The target is a dUTPase from Eubacteriales.

Target sequence: MYHIAKLYQNEEKRLASSGEEIFSRQFFDKALLNFMSQLGMLYQTLSRKANRKELMGAYVNGFKGILTIGVALHCQEDISEPEIGSDRPLSEQVFFELYEKCNVLTYTLKDSAFYSLFSSYLALGKMLGLNFDDISYVYYEEKD

Starting nanobody, numbered sequentially along its chain: EVQLVESGGGLVQAGGSLRLSCVASGINIETNFVAWYRQPPGNERDWVATIRGGTGYYADSVKGRFTVSRDNAKNTLYLQMNSLEPEDTATYYCWDVFKKIWGQGTLVTVSS

Folding the sequences together gives this model.
């Protein structure tokens, strides 16, 4: 279990201390583009067969990014644990589908589109063999 | 203070047309993101249409029948609804997701 309410609370505190206006289209667009960039960096890490530490770090960067998007869309108000999407053999198609979900989110701005993206990102973590306890540990240990 | 006010709803026969308006104050609809939603009787609010960068985006159920547009000088978002069907009966809202602000809604009833 990811204990999503605590993860969102931590992310909200970090964002609040930054002084940025986070409930705006401009912030959302930046957060989403940053996540898309982090998704590409994660693919590069996987493609060059980086060590487990580098792979985990790249994944956690994306994980922080998707929580930021969720806060911008007020998703922290839903304390339900996220559904983990179906895993399958990892391929480039998994990344193309994640980018497609990012694009859908840019114009619908529905929480169901966000949860679909989030569910697929969690499934990617499972496909990479990354376990929840290690992801959570690295998330809380990293300073931004 | 941000406010969104919808108008233009009413009773119309199937096959008819209506044009809804959403007048915004406290935000600039050209640089913000306001979308049309609708709530059918006894159901959740569903996304209908969004305009972004001059391009309209539509739910599958309304594609080809509805057109979203805006008039920046009037700070107003429009929804032109053609070929109306009884299934389009709903309260129509405009919504700013980032400010969590809904309008009061305007009722559209489509009779057979």

All structures and binding effects described here come from computation, not measurement.

Round 1 combines T31→V + Y57→H + F98→L, one mutation in each CDR, and is predicted to weaken binding. In the starting design, F98 rests against the target's F23, S24, R25, F28 and L109, Y57 lies on target Y107, and T31 grazes target R25. The variant has no reliable pose. Smaller side chains may cover these surfaces less well, but no single mutation can be blamed.

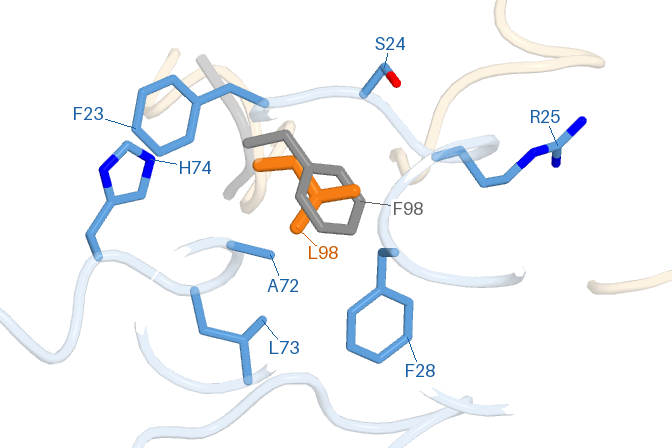
F98→L near target F23, R25 and F28, with the old side chain gray, the new one orange and target residues blue. The close-ups each come from a single predicted structure, whose polar contacts are dashed; the text follows the consensus of the predictions, so the two can differ.

With F33→W + W95→F, in CDR1 and CDR3, computed binding goes down in round 2. F33 had fitted against the target's R25, Y107 and L109, while W95 only brushed L109. Both positions stay aromatic, yet the complex cannot be placed with confidence, suggesting that ring size matters at one or both.

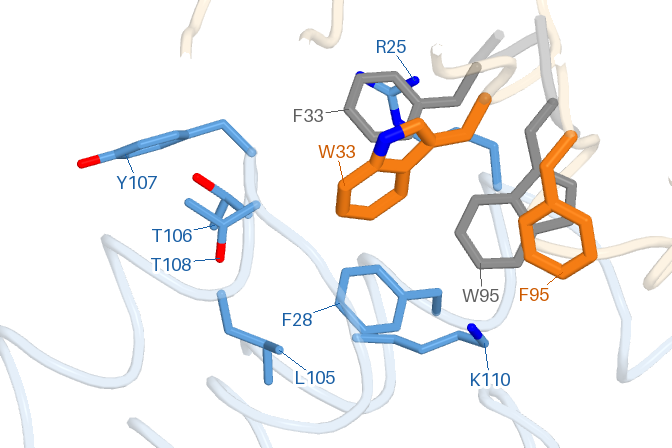
F33→W + W95→F, shown with target R25, Y107 and T108.

Round 3, V97→G in CDR3, is computed to be favorable and gives a new incumbent. Valine's packing on target L109 dwindles to a light touch. Binder K100 trades a salt bridge with target E77 for one with D111 and gains a hydrogen bond to the L73 backbone. Binder F33 shifts from target R25 to T108, and binder R52 loses its hydrogen bond to the target's T106 backbone. Glycine's small size and flexibility plausibly let the loop settle differently.

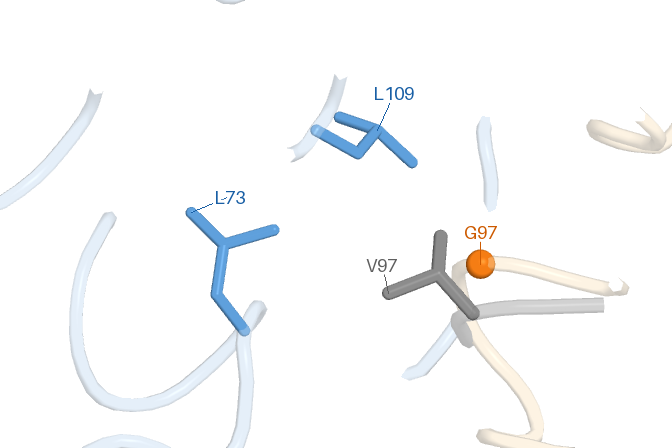
V97→G beside target L73 and L109.

In round 4, K100→H in CDR3 is predicted to weaken binding sharply. Histidine still lies against target H74 but reaches neither the L73 backbone nor D111. A short, rigid ring may suit this site less than a long, flexible polar chain.

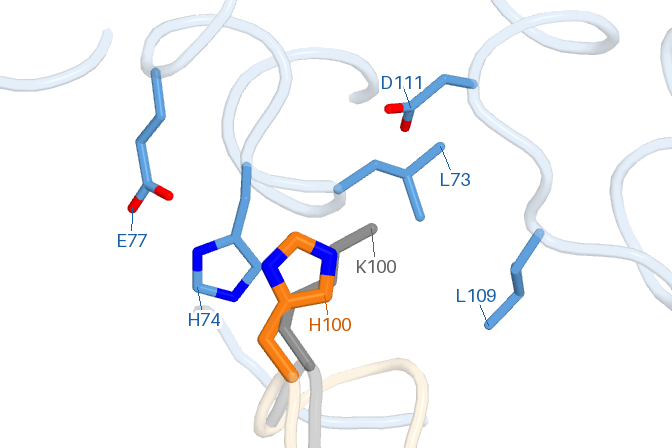
K100→H with target L73, H74 and D111.

Round 5 tests K99→R in CDR3, and computed binding is essentially unchanged. The lysine's salt bridge to target E21 gives way to a glancing contact between arginine and target F23, so that bridge appears to contribute little. The incumbent keeps its lysine.

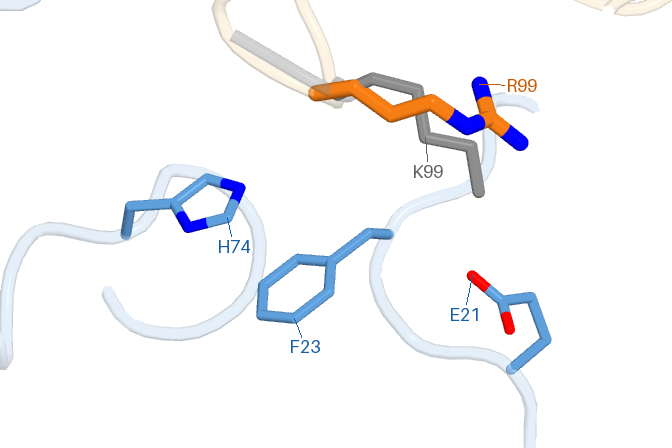
K99→R near target E21 and F23.

K100→T, in round 6, is computed to be strongly unfavorable. No dependable pose replaces the one in which lysine engages the target's L73, H74 and D111. Threonine is polar but short and branched, so it probably lacks the necessary reach.

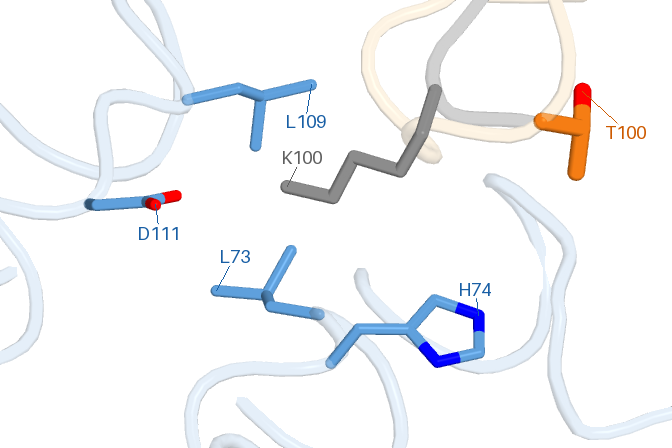
K100→T alongside target L73, H74 and D111.

Round 7 spans the three CDRs with E30→K + Y57→W + F98→W, and computed binding falls steeply. The incumbent uses the E30 backbone to hydrogen-bond with target R25, Y57 to cover target Y107, and F98 to fill the patch around target F28. The variant's placement is uncertain. Positive charge near R25 or the bulkier rings could be responsible.

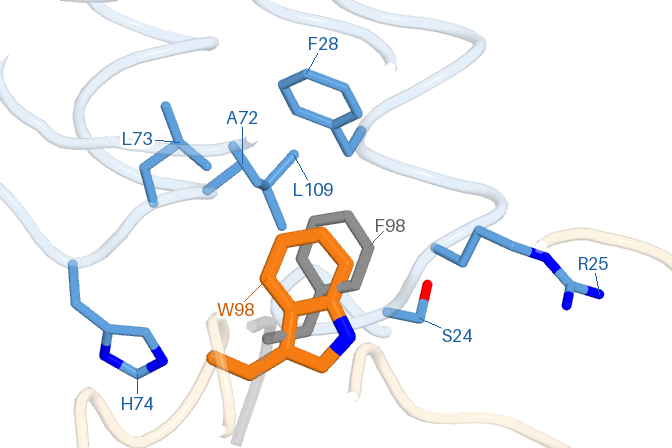
F98→W among target R25, F28, L73 and L109.

In round 8, N32→Q + K99→R, in CDR1 and CDR3, is predicted to strengthen binding, and both mutations are carried forward. Whereas N32 scarcely met target R25, the longer glutamine hydrogen-bonds to the R25 backbone and to Q26, and its own backbone also bonds to R25. Binder T31 gains backbone hydrogen bonds to the same residues, and framework W47 contacts target K110. Binder R99 pairs with target E21 and bonds to the F23 backbone. Since K99→R alone was neutral, glutamine is the likelier source of the gain, although the two may cooperate.

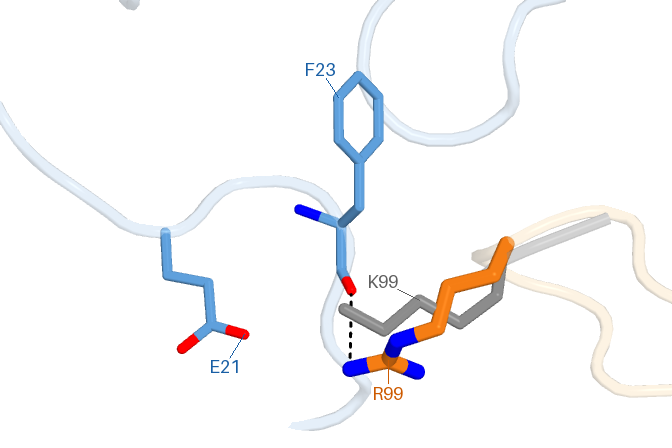
K99→R with target E21 and F23.

Computed binding drops greatly in round 9 with T31→S + Y57→Q, in CDR1 and CDR2. Serine loses the backbone hydrogen bonds that T31 made to target R25 and Q26. Neighboring Q32 loses part of its network too, and binder W47 leaves target K110. Binder Q57 still touches target Y107, though without an aromatic face. A loosened CDR1, poorer packing or both could explain the result.

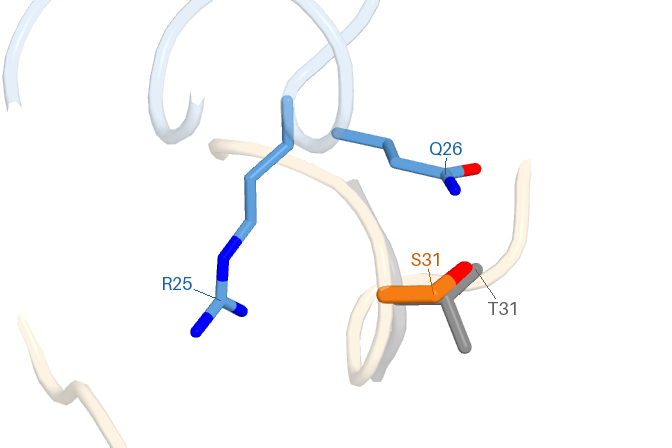
T31→S next to target R25 and Q26.

Round 10, R52→W in CDR2, is computed to be unfavorable. Arginine forms a salt bridge with target D29 despite lying near the like-charged R25. Tryptophan lies against target R25 and T106 but cannot pair with D29, and the backbones of binder E30 and T31 lose their bonds to R25. The added packing seemingly fails to repay these polar losses.

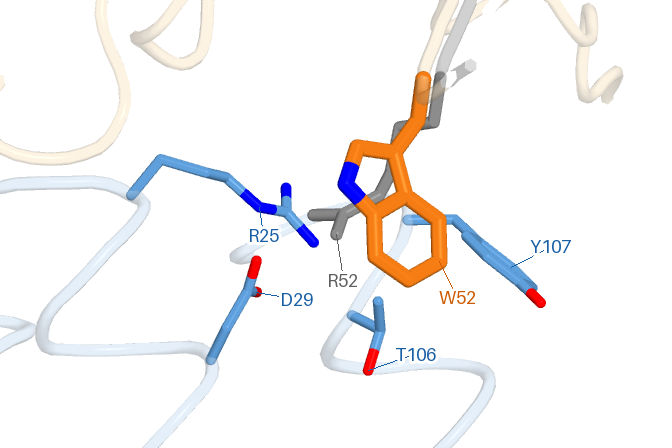
R52→W with target R25, D29 and T106.

E30→S + F98→V, in CDR1 and CDR3, is predicted to weaken binding severely in round 11, and leaves no trustworthy pose. E30 bonds to target R25 through its backbone, which serine retains, whereas valine cannot span the surface from target F23 to L109 as phenylalanine does. Position 98 is therefore the stronger suspect, though it is not isolated here.

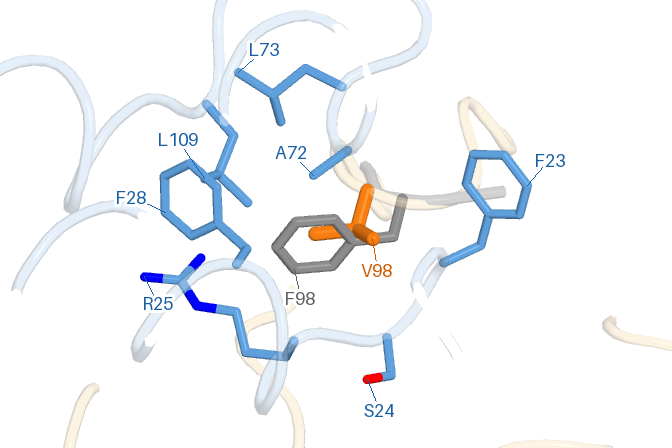
F98→V among target F23, F28, L73 and L109.

Round 12 alters CDR2 with G53→S + G54→S + G56→P. Computed binding goes up, and this variant becomes the incumbent. None of the glycines contacted the target steadily, and of their replacements only S53 even brushes target R25. Binder R52, however, now lies against target R25 and T106. Replacing flexible glycines may stiffen the loop and position that arginine, an effect attributable only to the set.

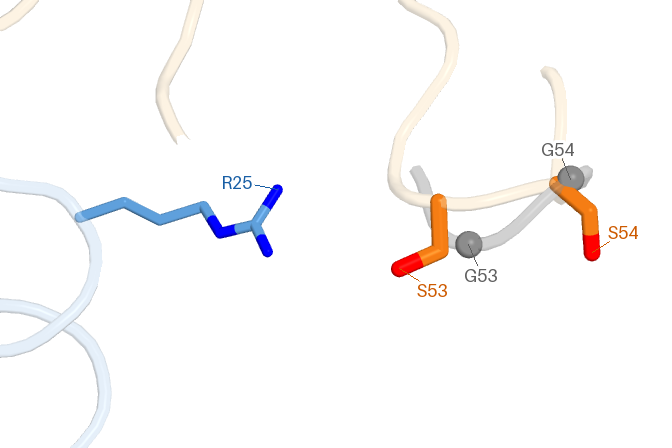
G53→S + G54→S near target R25.

In round 13, K100→Q leaves computed binding about level, and lysine stays. Glutamine keeps the contact with target H74 but gives up the D111 salt bridge and the L73 hydrogen bond. Histidine lost the same interactions at far greater cost, albeit in an earlier incumbent, so the contacts do not explain the difference. Length and flexibility may matter more here than charge.

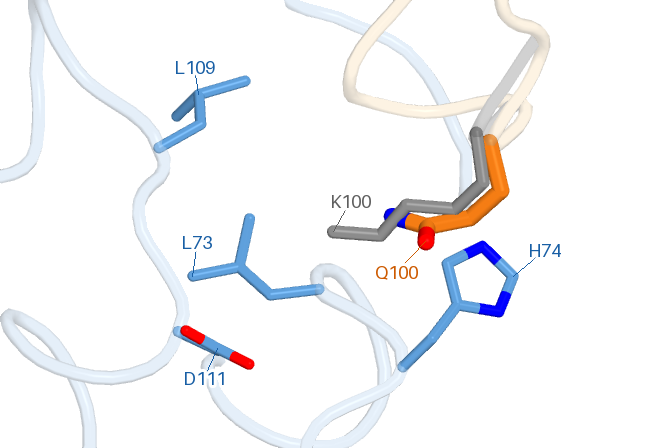
K100→Q beside target L73, H74 and D111.

Round 14, Q32→Y + F33→Q + T50→I across CDR1 and CDR2, is computed to be highly unfavorable, and the variant has no well-defined placement. It replaces the glutamine that bonds to target R25 and Q26, the ring covering target Y107, T108 and L109, and the threonine that bonds to the Y107 backbone. Each replacement plausibly mismatches its site, but their effects cannot be separated.

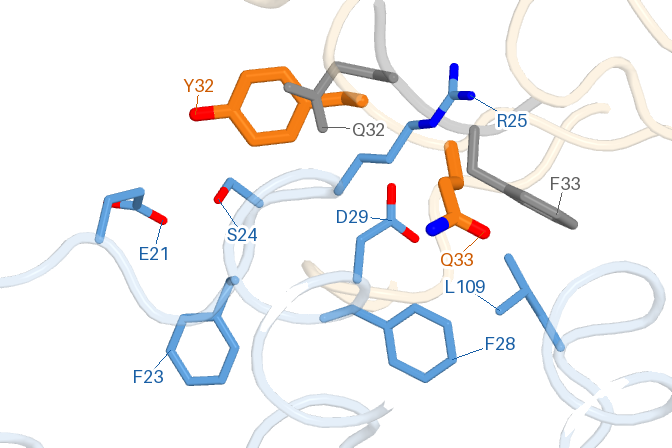
Q32→Y + F33→Q with target S24, R25 and L109.

With F98→D alone, in round 15, computed binding goes down sharply and no convincing pose emerges. Phenylalanine occupies a largely hydrophobic patch that includes the target's F23, F28, L73 and L109. Aspartate would leave that surface poorly covered and bring a charge that is costly to bury.

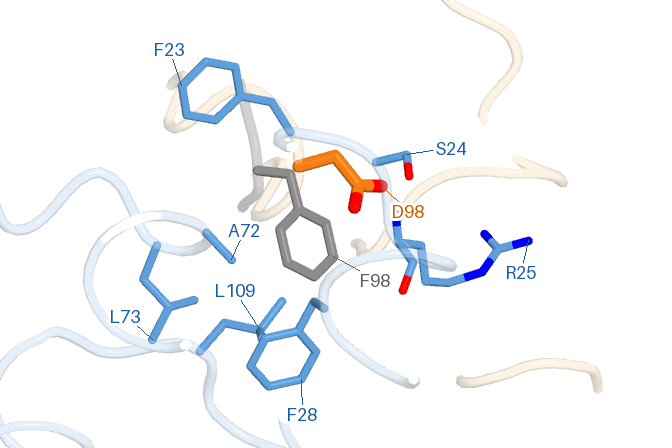
F98→D among target F23, F28, L73 and L109.

R99→Y is predicted to weaken binding in round 16. In this incumbent the arginine only skims target E21 and F23, as does tyrosine, so direct contacts explain little. Elsewhere, binder Q32 gains a hydrogen bond to the target's F23 backbone, but binder T31 loses its bond to target R25 and framework D46 its salt bridge to target K110. The cost may come from a shift of the whole nanobody.

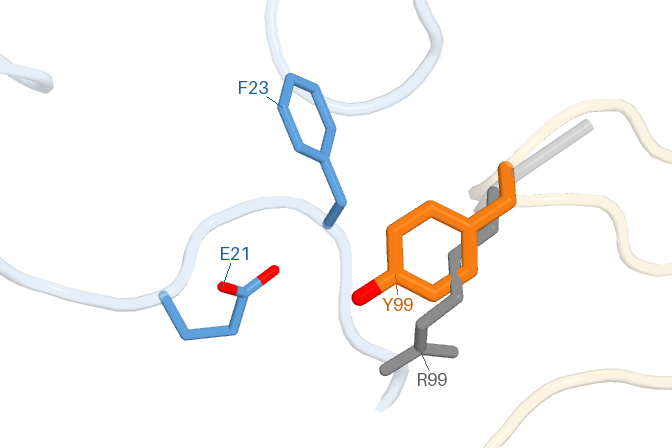
R99→Y near target E21 and F23.

In round 17, T31→S + G97→I + K100→D is computed to be very unfavorable, with no credible pose. Isoleucine restores bulk beside target L109, where glycine was preferred to valine. Aspartate puts a short, negative side chain where lysine paired with target D111, and serine may disturb the CDR1 bonds to target R25 and Q26. Any of these could contribute.

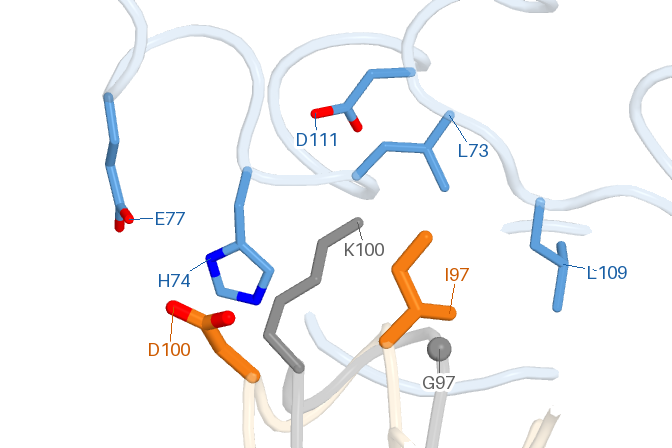
G97→I + K100→D with target L73, L109 and D111.

The best design overall is the round 12 incumbent, which carries N32→Q + G53→S + G54→S + G56→P + V97→G + K99→R and is predicted to bind far more strongly than the start, with a confidently modelled interface.

Final sequence: EVQLVESGGGLVQAGGSLRLSCVASGINIETQFVAWYRQPPGNERDWVATIRSSTPYYADSVKGRFTVSRDNAKNTLYLQMNSLEPEDTATYYCWDGFRKIWGQGTLVTVSS

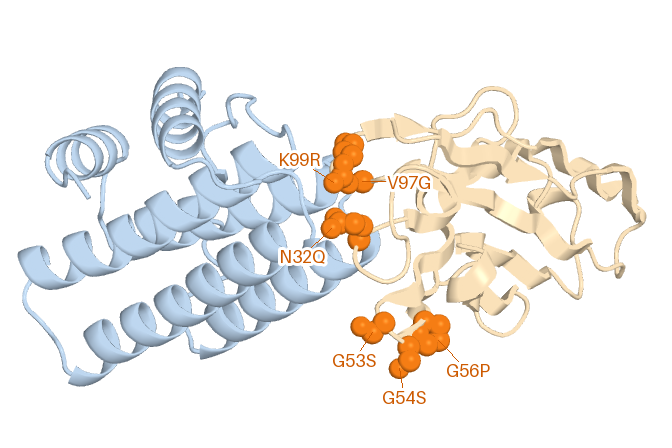
The final complex, with the target pale blue, the binder pale orange and side chains that differ from the start as orange spheres.

Against this target, the predictions favor phenylalanine at binder position 98, on the patch formed by target F23, F28, L73 and L109, with glycine beside it at 97. Position 100 suits a long, flexible polar residue, lysine or glutamine, and position 99 lysine or arginine. The target's R25 and Q26 are met by hydrogen bonds from binder positions 30 to 32, with glutamine at 32, and target D29 by arginine at 52 in a CDR2 with fewer glycines. The target stretch from Y107 to K110 is covered by the binder's aromatic F33, Y37, W47, Y57 and W95, with hydrogen bonding from T50, though none of these was tested alone.

The predictions disfavor aspartate at 98, histidine or threonine at 100, tryptophan at 52 and tyrosine at 99. Resizing F98, replacing T31, F33 or Y57, and placing isoleucine at 97 or aspartate at 100 also warrant caution, on evidence from combined mutations only.